# A nanobody against a winged helix-turn-helix regulator

The target was a winged helix-turn-helix transcriptional regulator from Streptomyces. Its site comprised a helix end and the loop after it, alongside a strand leading into another helix.

Target sequence: MYATLGPQAARTFLAADTFDRDSPTRAVLGHVTNRWASLILAALTEGPYRYSALHHRIGGISQQMLSRNLKSLVGYGLVDRSKQANFPPHVTYTLTARGAELAEPLCALIHRVGAHAHELLQDQAESPTASKRHAPTSMTAEEGDPA

Starting nanobody: QVQLVESGGGLVQAGGSLRLSCAASGRTSRRYPMGWFRQAQGKEREFVATIFLNTDITYYTNSVKGRFTISRDDATNTVYLQMNSLKPEDTAIYYCAALRNGLAYLIEKPSAYDYWGQGTQVTVSS

Predicted structure:
């Protein structure tokens, strides 16, 4: 008997547990979409990397953060860590099929962020919240100043 | 948009060597991973070797490890397959191909490659 609520239904709507703080979806999402994990997955869409090459590819990542995120991504089956039999042996990181599936939307997001990054940073630096730090001229005792 | 042209095939005695070349040209400057496939008479096209141009990481099918070496020359945008210790079983048409992405789990699948050369015949006599 064929199920009618397969993967297409999941793609149409967010997982039911998306906003539950302790849900499996939230736990995995955090490990996949964090700053470094997203960049690691994106870099691996370019091809396989040895550890030191990946460290250099992702500017600003510490070895601790790279190792932690690689271990997590390998543990989820999104990244494959393999030793090549050739001498000298080389550890190589690549995307699995599942990893590539998740990396695709992440790369699309990163592309969109890149297209707007300068404008978004400009808008943040010019935010009017600093210009509103002055107390309003109508702030008087009659208004019940809370502080 | 990428054109691939193989050269260097020919007839060689068993135990001999050949060097295949694949010159890449085209409008895009993307550094696609490049590889070699071969097709023997009456058989399906099979993976031989791939090189990822961003890191020089290489992959080989088991039957050629230790005998074949894939390499590249960025100045000429050319990929090479050095074939040593050739055997009659290596007789095939050799195709150069470019993978449209960096996904290593796809390197053995001909359907994953977007660009192909016309092929060059390698014949190894006993």
């Amino acid at each position: 008997m064929y199920a009618t609520l397969g993967p297409q239904a999941a793609r149409t709507f967010l997982a039911a547990d998306t906003f539950d703080r302790d849900s499996p979806t939230r736990a995995v999402l955090g490990h996949v979409t964090n700053r470094w994990a997203s960049l690691i997955l994106a870099a691996l869409t370019e091809g396989p990397y040895r550890y030191s090459a990946l460290h250099h590819r992702i500017g600003g990542i510490s070895q601790q953060m790279l190792s932690r995120n690689l271990k997590s991504l390998v543990g989820y089956g999104l990244v494959d860590r393999s030793k090549q039999a050739n001498f000298p042996p080389h550890v190589t990181y690549t995307l699995t099929a599942r990893g590539a599936e998740l990396a695709e939307p992440l790369c699309a997001l990163i592309h969109r962020v890149g297209a707007h990054a300068h404008e978004l940073l400009q808008d943040q630096a010019e935010s009017p919240t600093a210009s509103k730090r002055h107390a309003p001229t109508s702030m008087t005792a009659e208004e019940g100043d809370p502080a | 948009q990428v054109q691939l042209v193989e050269s260097g095939g020919g007839l060689v005695q068993a135990g001999g060597s050949l060097r295949l070349s694949c010159a890449a040209s085209g409008r895009t400057s993307r550094r696609y991973p490049m590889g070699w496939f071969r097709q023997a008479q009456g058989k399906e096209r099979e993976f031989v070797a791939t090189i990822f141009l961003n890191t020089d990481i290489t992959y080989y099918t088991n039957s050629v490890k230790g005998r074949f070496t894939i390499s590249r020359d960025d100045a000429t945008n050319t990929v090479y397959l050095q074939m040593n210790s050739l055997k009659p079983e290596d007789t095939a048409i050799y195709y150069c191909a470019a993978l449209r992405n960096g996904l290593a789990y796809l390197i053995e699948k001909p359907s994953a490659y977007d660009y192909w050369g016309q092929g060059t015949q390698v014949t190894v006599s006993s």

All structures and binding outcomes here were computed, and none was measured. Numbering runs sequentially along each chain, without an antibody scheme.

## CDR2 and CDR3 across the site

The first variant changed F to V at position 52 and I to T at position 57. In CDR2, F52 had rested on target G47 and P48, and I57 on target P48, Y49 and R50. In terms of predicted binding, this was a large step backward from the starting design. No reliable pose emerged, perhaps because the smaller side chains covered too little of the target loop.

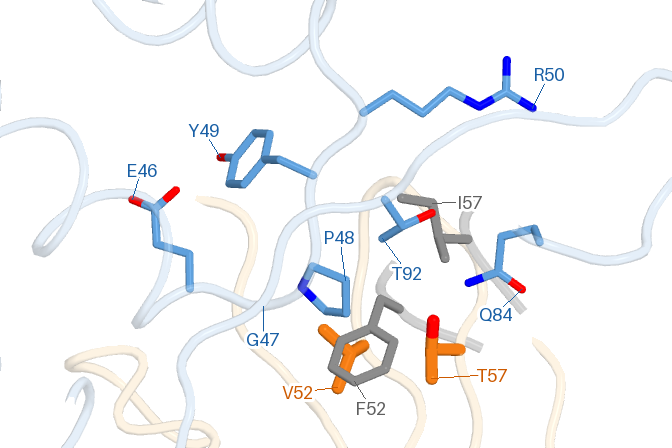
F to V at position 52 and I to T at position 57 near target G47 to R50, with old side chains gray, new ones orange and target residues blue. Here and below, any dashes link polar atoms that lie close in one sampled model; the text follows the consensus of the predictions, so the two can differ.

In CDR3, A to N at position 104 came with Y to M at position 105. A104 had touched target T94, while Y105 lay against target T96, A97 and A100. The pair was likely a major setback. The binder could not be placed with confidence, and losing the flat ring against the start of the helix may have contributed.

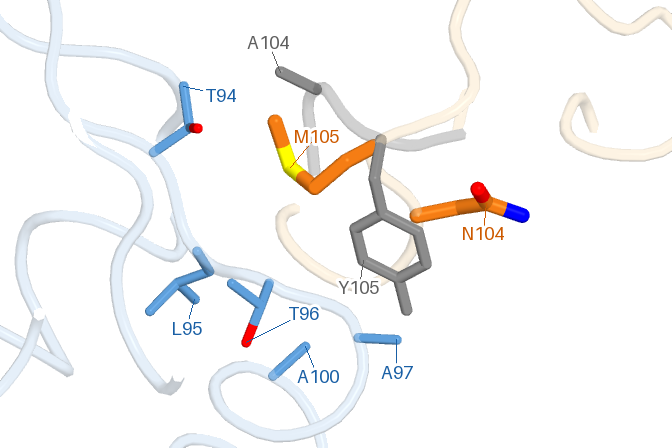
A to N at position 104 and Y to M at position 105, beside target T94 to A97 and A100.

Next came Y to K at position 59 and G to P at position 102. Y59 had leaned on target P48, and G102 had hydrogen bonded, backbone to backbone, with target T45 and G47. This variant was flagged as probably far looser than the start. Its pose was uncertain. Proline lacks a backbone NH, so it plausibly disrupted that pairing.

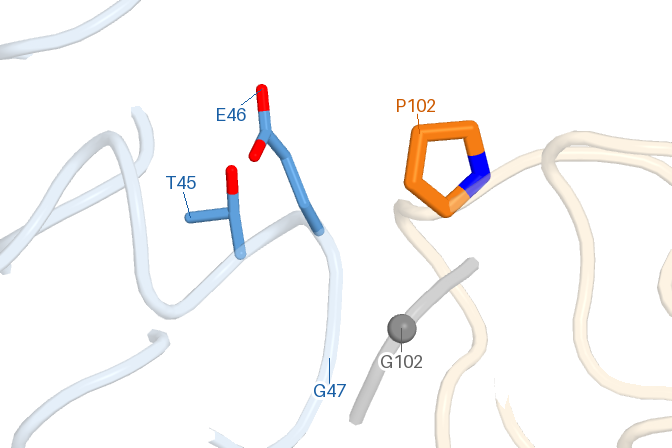
G to P at position 102, overlaid on the earlier pose near target T45, E46 and G47.

F to W at position 52 enlarged the ring on target G47 and P48, while Y to A at position 105 removed the ring on target T96, A97 and A100. According to the prediction, this variant bound much worse than the start. W52 kept the same partners, but A105 had no lasting contact. Binder L103 gained target T45, while target P48 lost its packing with binder Y59 and its hydrogen bond with binder T55. Both the missing tyrosine and the bulkier tryptophan could have been responsible.

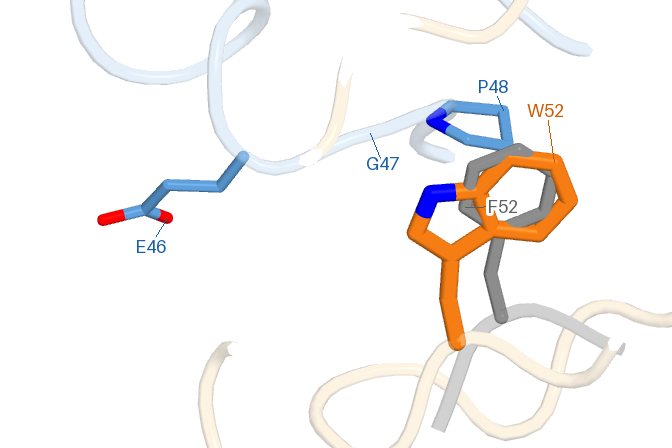
F to W at position 52, beside target E46, G47 and P48.

Another variant changed G to E at position 102, L to S at position 103 and A to E at position 104. G102 had paired with the target backbone, L103 had contacted target L95 and A100, and A104 had met target T94. With these in place, the modelled binder badly underperformed the start. No dependable pose was found, suggesting that charged and polar groups suited this close, partly hydrophobic surface poorly.

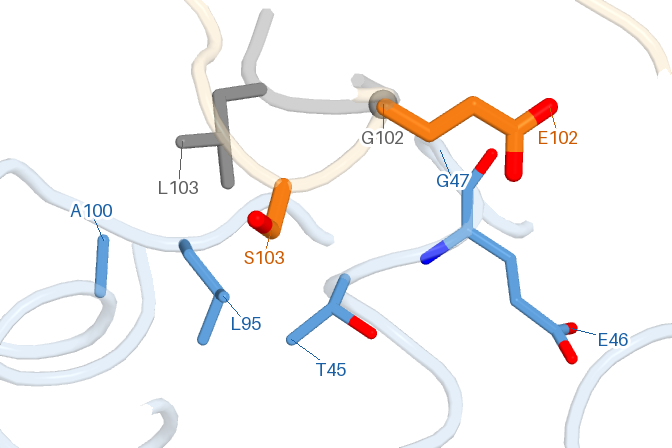
G to E at position 102 and L to S at position 103, overlaid on the earlier pose near target T45 to G47, L95 and A100.

## CDR1 at the rim

R to S at position 30 and R to I at position 31 replaced arginines that had no stable target contact. For predicted binding, this was an improvement over the start, and both changes were carried forward. Neither new residue engaged the target, but neighbouring binder Y32 now lay against target E46. The effect was presumably indirect, through how CDR1 settled.

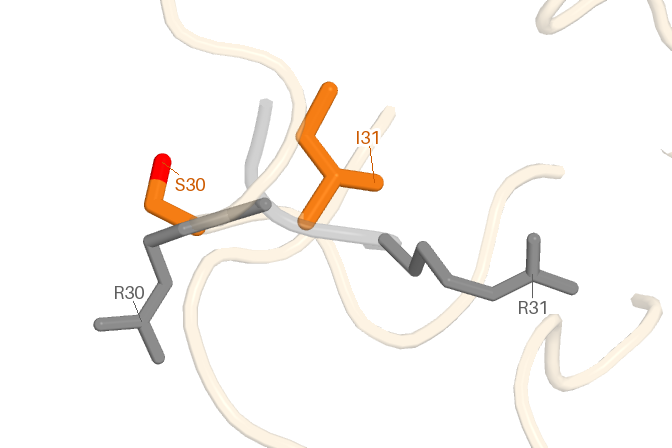
R to S at position 30 and R to I at position 31, with no target residue near enough to draw.

## CDR3 and its neighbouring loops

Y to G at position 59, A to G at position 104 and Y to F at position 105 trimmed residues that had touched target P48, T94 and the T96/A97/A100 patch, respectively. The set was predicted to be a severe setback from the best design so far. The pose shifted: G104 took over the backbone bond to target T45 from binder G102, F105 reached only target A100, and binder L103 lost that same residue. The lost bulk may have let CDR3 slip out of register.

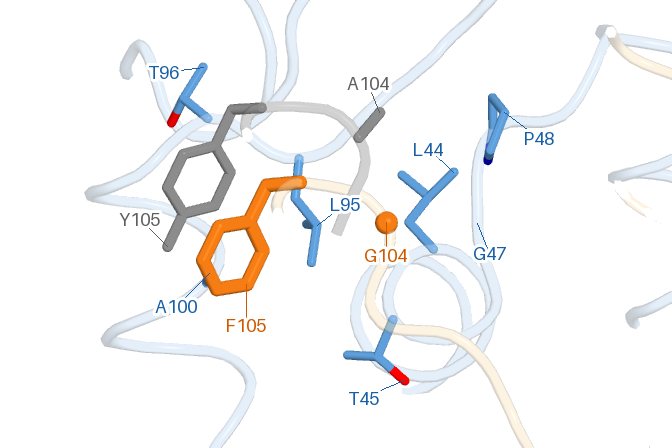
A to G at position 104 and Y to F at position 105, near target T45, L95, T96 and A100.

L to F at position 103 was then paired with A to T at position 104. L103 had sat against target T45, L95 and A100, and A104 against target T94. The prediction flagged this as much looser than the best design so far. The binder moved, and F103 left target L95 for target A103 and E104. T104 hydrogen bonded to the backbone of target T45 and E46, while binder G102 lost its bond to T45. This loop apparently could not seat the larger residues in the original register.

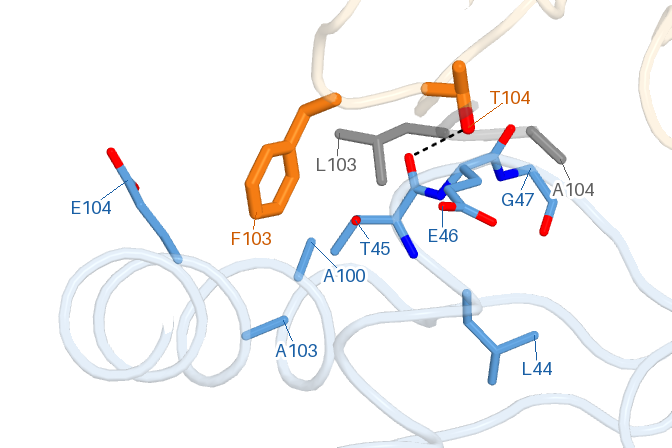
L to F at position 103 and A to T at position 104 near target T45, E46, A100 and E104, with the old binder overlaid on the new pose.

The next variant combined Y to M at position 32, Y to P at position 59 and G to A at position 102. The old residues had met target E46, P48 and the backbone around T45, respectively. By the prediction, it bound far worse than the best design so far. No trustworthy pose remained. Even a methyl group may have crowded position 102, though the other changes could also have hurt.

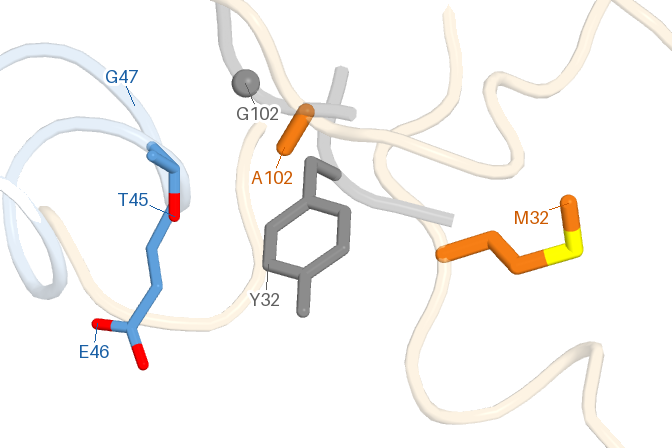
G to A at position 102 and Y to M at position 32, near target T45, E46 and G47.

P to S at position 33 was tried with L to F at position 103 and A to T at position 104. P33 had no persistent contact, L103 had touched target T45, L95 and A100, and A104 target T94. With these changes, the binder was predicted to outperform the best design so far, and all three were kept. F103 retained leucine's partners, T104 rested on target P48 and T94, and binder N54 gained target E46.

S33 made no steady contact, yet it alone separated this variant from the earlier, unfavourable F103/T104 pair. Removing proline may have let the loops accommodate the larger residues, although the contacts did not show how.

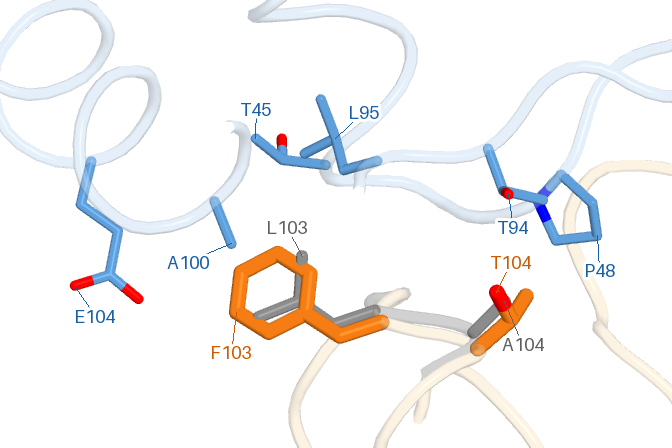
L to F at position 103 and A to T at position 104, among target T45, P48, T94, L95 and A100.

G to N at position 102 and T to G at position 104 followed. G102 had bonded to the backbone of target T45, and T104 had bridged target P48 and T94. In computed binding, this was a long step back from the best design so far. The pose was unresolved, possibly reflecting crowding at 102 and lost packing at 104.

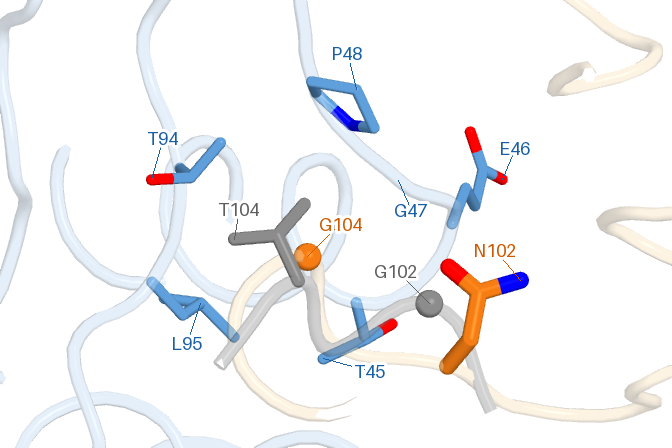
G to N at position 102 and T to G at position 104, near target T45, P48 and T94.

Y to V at position 59 accompanied G to H at position 102. Y59 by then only grazed target P48, Q84, T92 and T94, while G102 held the bond to target T45. The pair was likely a large setback. No convincing placement emerged. Given how lightly Y59 touched, the bulky histidine seemed the likelier cause.

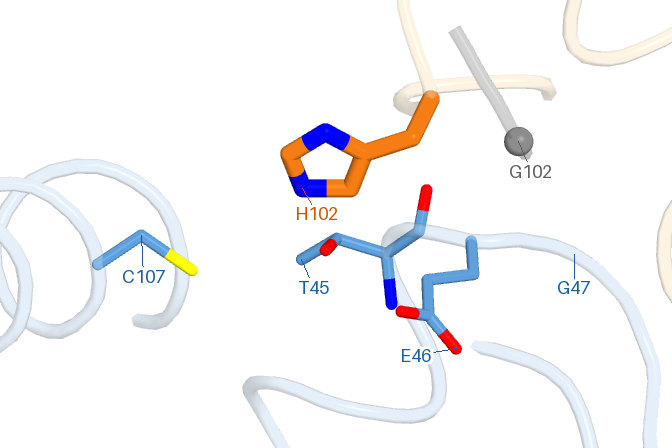
G to H at position 102, overlaid on the earlier pose near target T45 to G47 and C107.

I to R at position 57, F to G at position 103 and Y to F at position 105 came together. I57 had covered target P48 to R50, F103 target T45, L95 and A100, and Y105 target T96, A97 and A100. This variant was flagged as probably binding far more loosely in the model than the best design so far. It had no reliable pose. Arginine may have repelled target R50, while glycine gave up a broad hydrophobic surface.

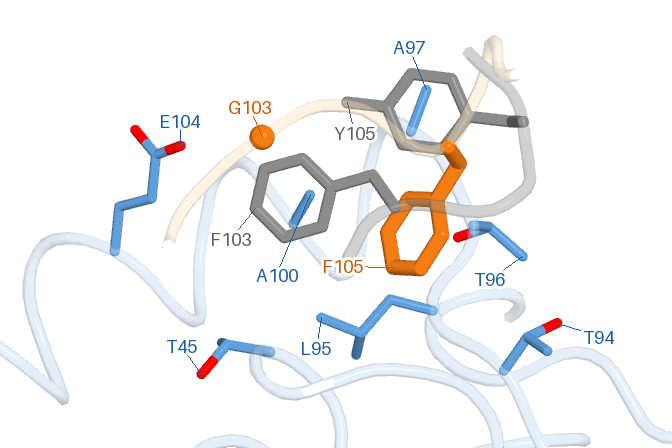
F to G at position 103 and Y to F at position 105, overlaid on the earlier pose near target T45, L95 to A97 and A100.

## Around target E46

Y to K at position 32 was combined with L to S at position 99. Y32 had lain against target E46, whereas L99 had no regular contact. The prediction had this variant binding better than the best design so far, and both changes stayed. K32 still touched target E46, and S99 remained unengaged. Lysine may have complemented the glutamate's charge, but no salt bridge was evident, and S99 could have helped indirectly.

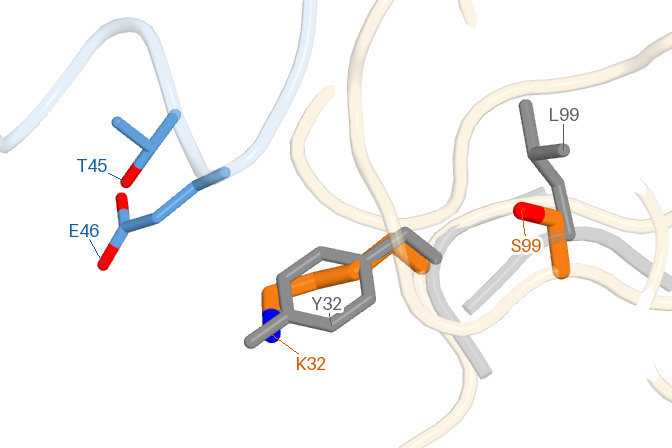
Y to K at position 32 and L to S at position 99, with target T45 and E46.

K to Q at position 32 and F to I at position 52 altered the residues on target E46 and on target G47 and P48, respectively. With both in place, the modelled binder fell far short of the best design so far. Its placement was uncertain. Loss of the positive charge, the aromatic face or both could have explained this.

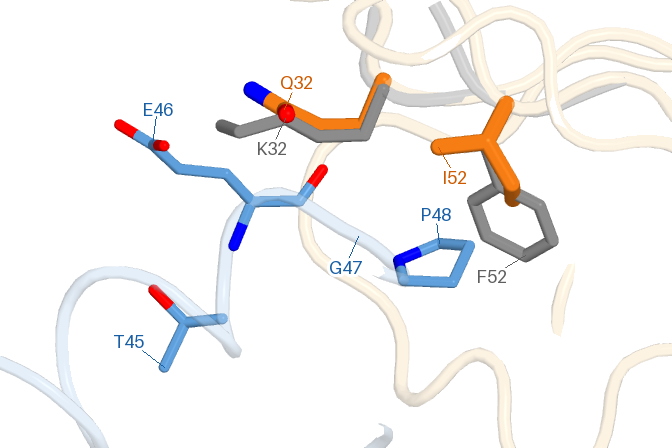
K to Q at position 32 and F to I at position 52, overlaid on the earlier pose near target T45 to P48.

## The whole interface

The best design overall carried S30, I31, K32, S33, S99, F103 and T104. It was predicted to bind far better than the start, with a confidently modelled interface.

Final sequence: QVQLVESGGGLVQAGGSLRLSCAASGRTSSIKSMGWFRQAQGKEREFVATIFLNTDITYYTNSVKGRFTISRDDATNTVYLQMNSLKPEDTAIYYCAASRNGFTYLIEKPSAYDYWGQGTQVTVSS

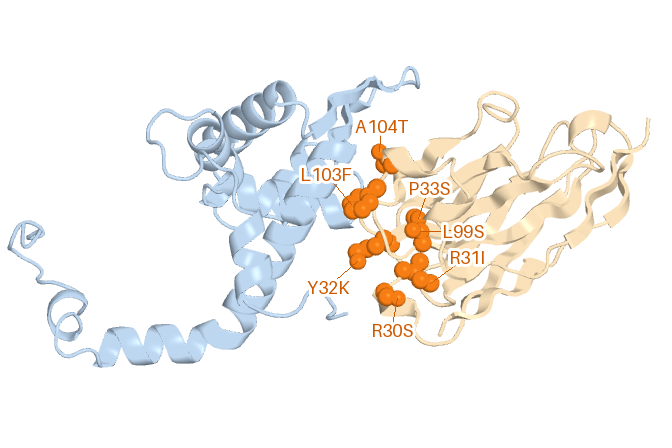
The final complex, with the target pale blue, the binder pale orange and side chains that differ from the start as orange spheres.

Over target G47 to R50, the predictions favored a CDR2 with aromatic F52 and hydrophobic I57, plus polar N54 and T55 hydrogen bonding to the target backbone. In CDR3, they favored glycine at 102 for the backbone bond to target T45, a large hydrophobe at 103 against target L95 and A100, a compact side chain at 104 beside target T94, and tyrosine at 105 over target T96, A97 and A100. At the rim, they favored lysine at 32 near target E46, tested alongside serine at 99. Binder F103 and T104 were favored only with serine at 33.

The predictions argued against replacing binder G102, F52, Y59 or Y105, putting polar residues at 57, or stripping bulk from 103 and 104. Those changes always came with others, so each warning remained an inference from combinations.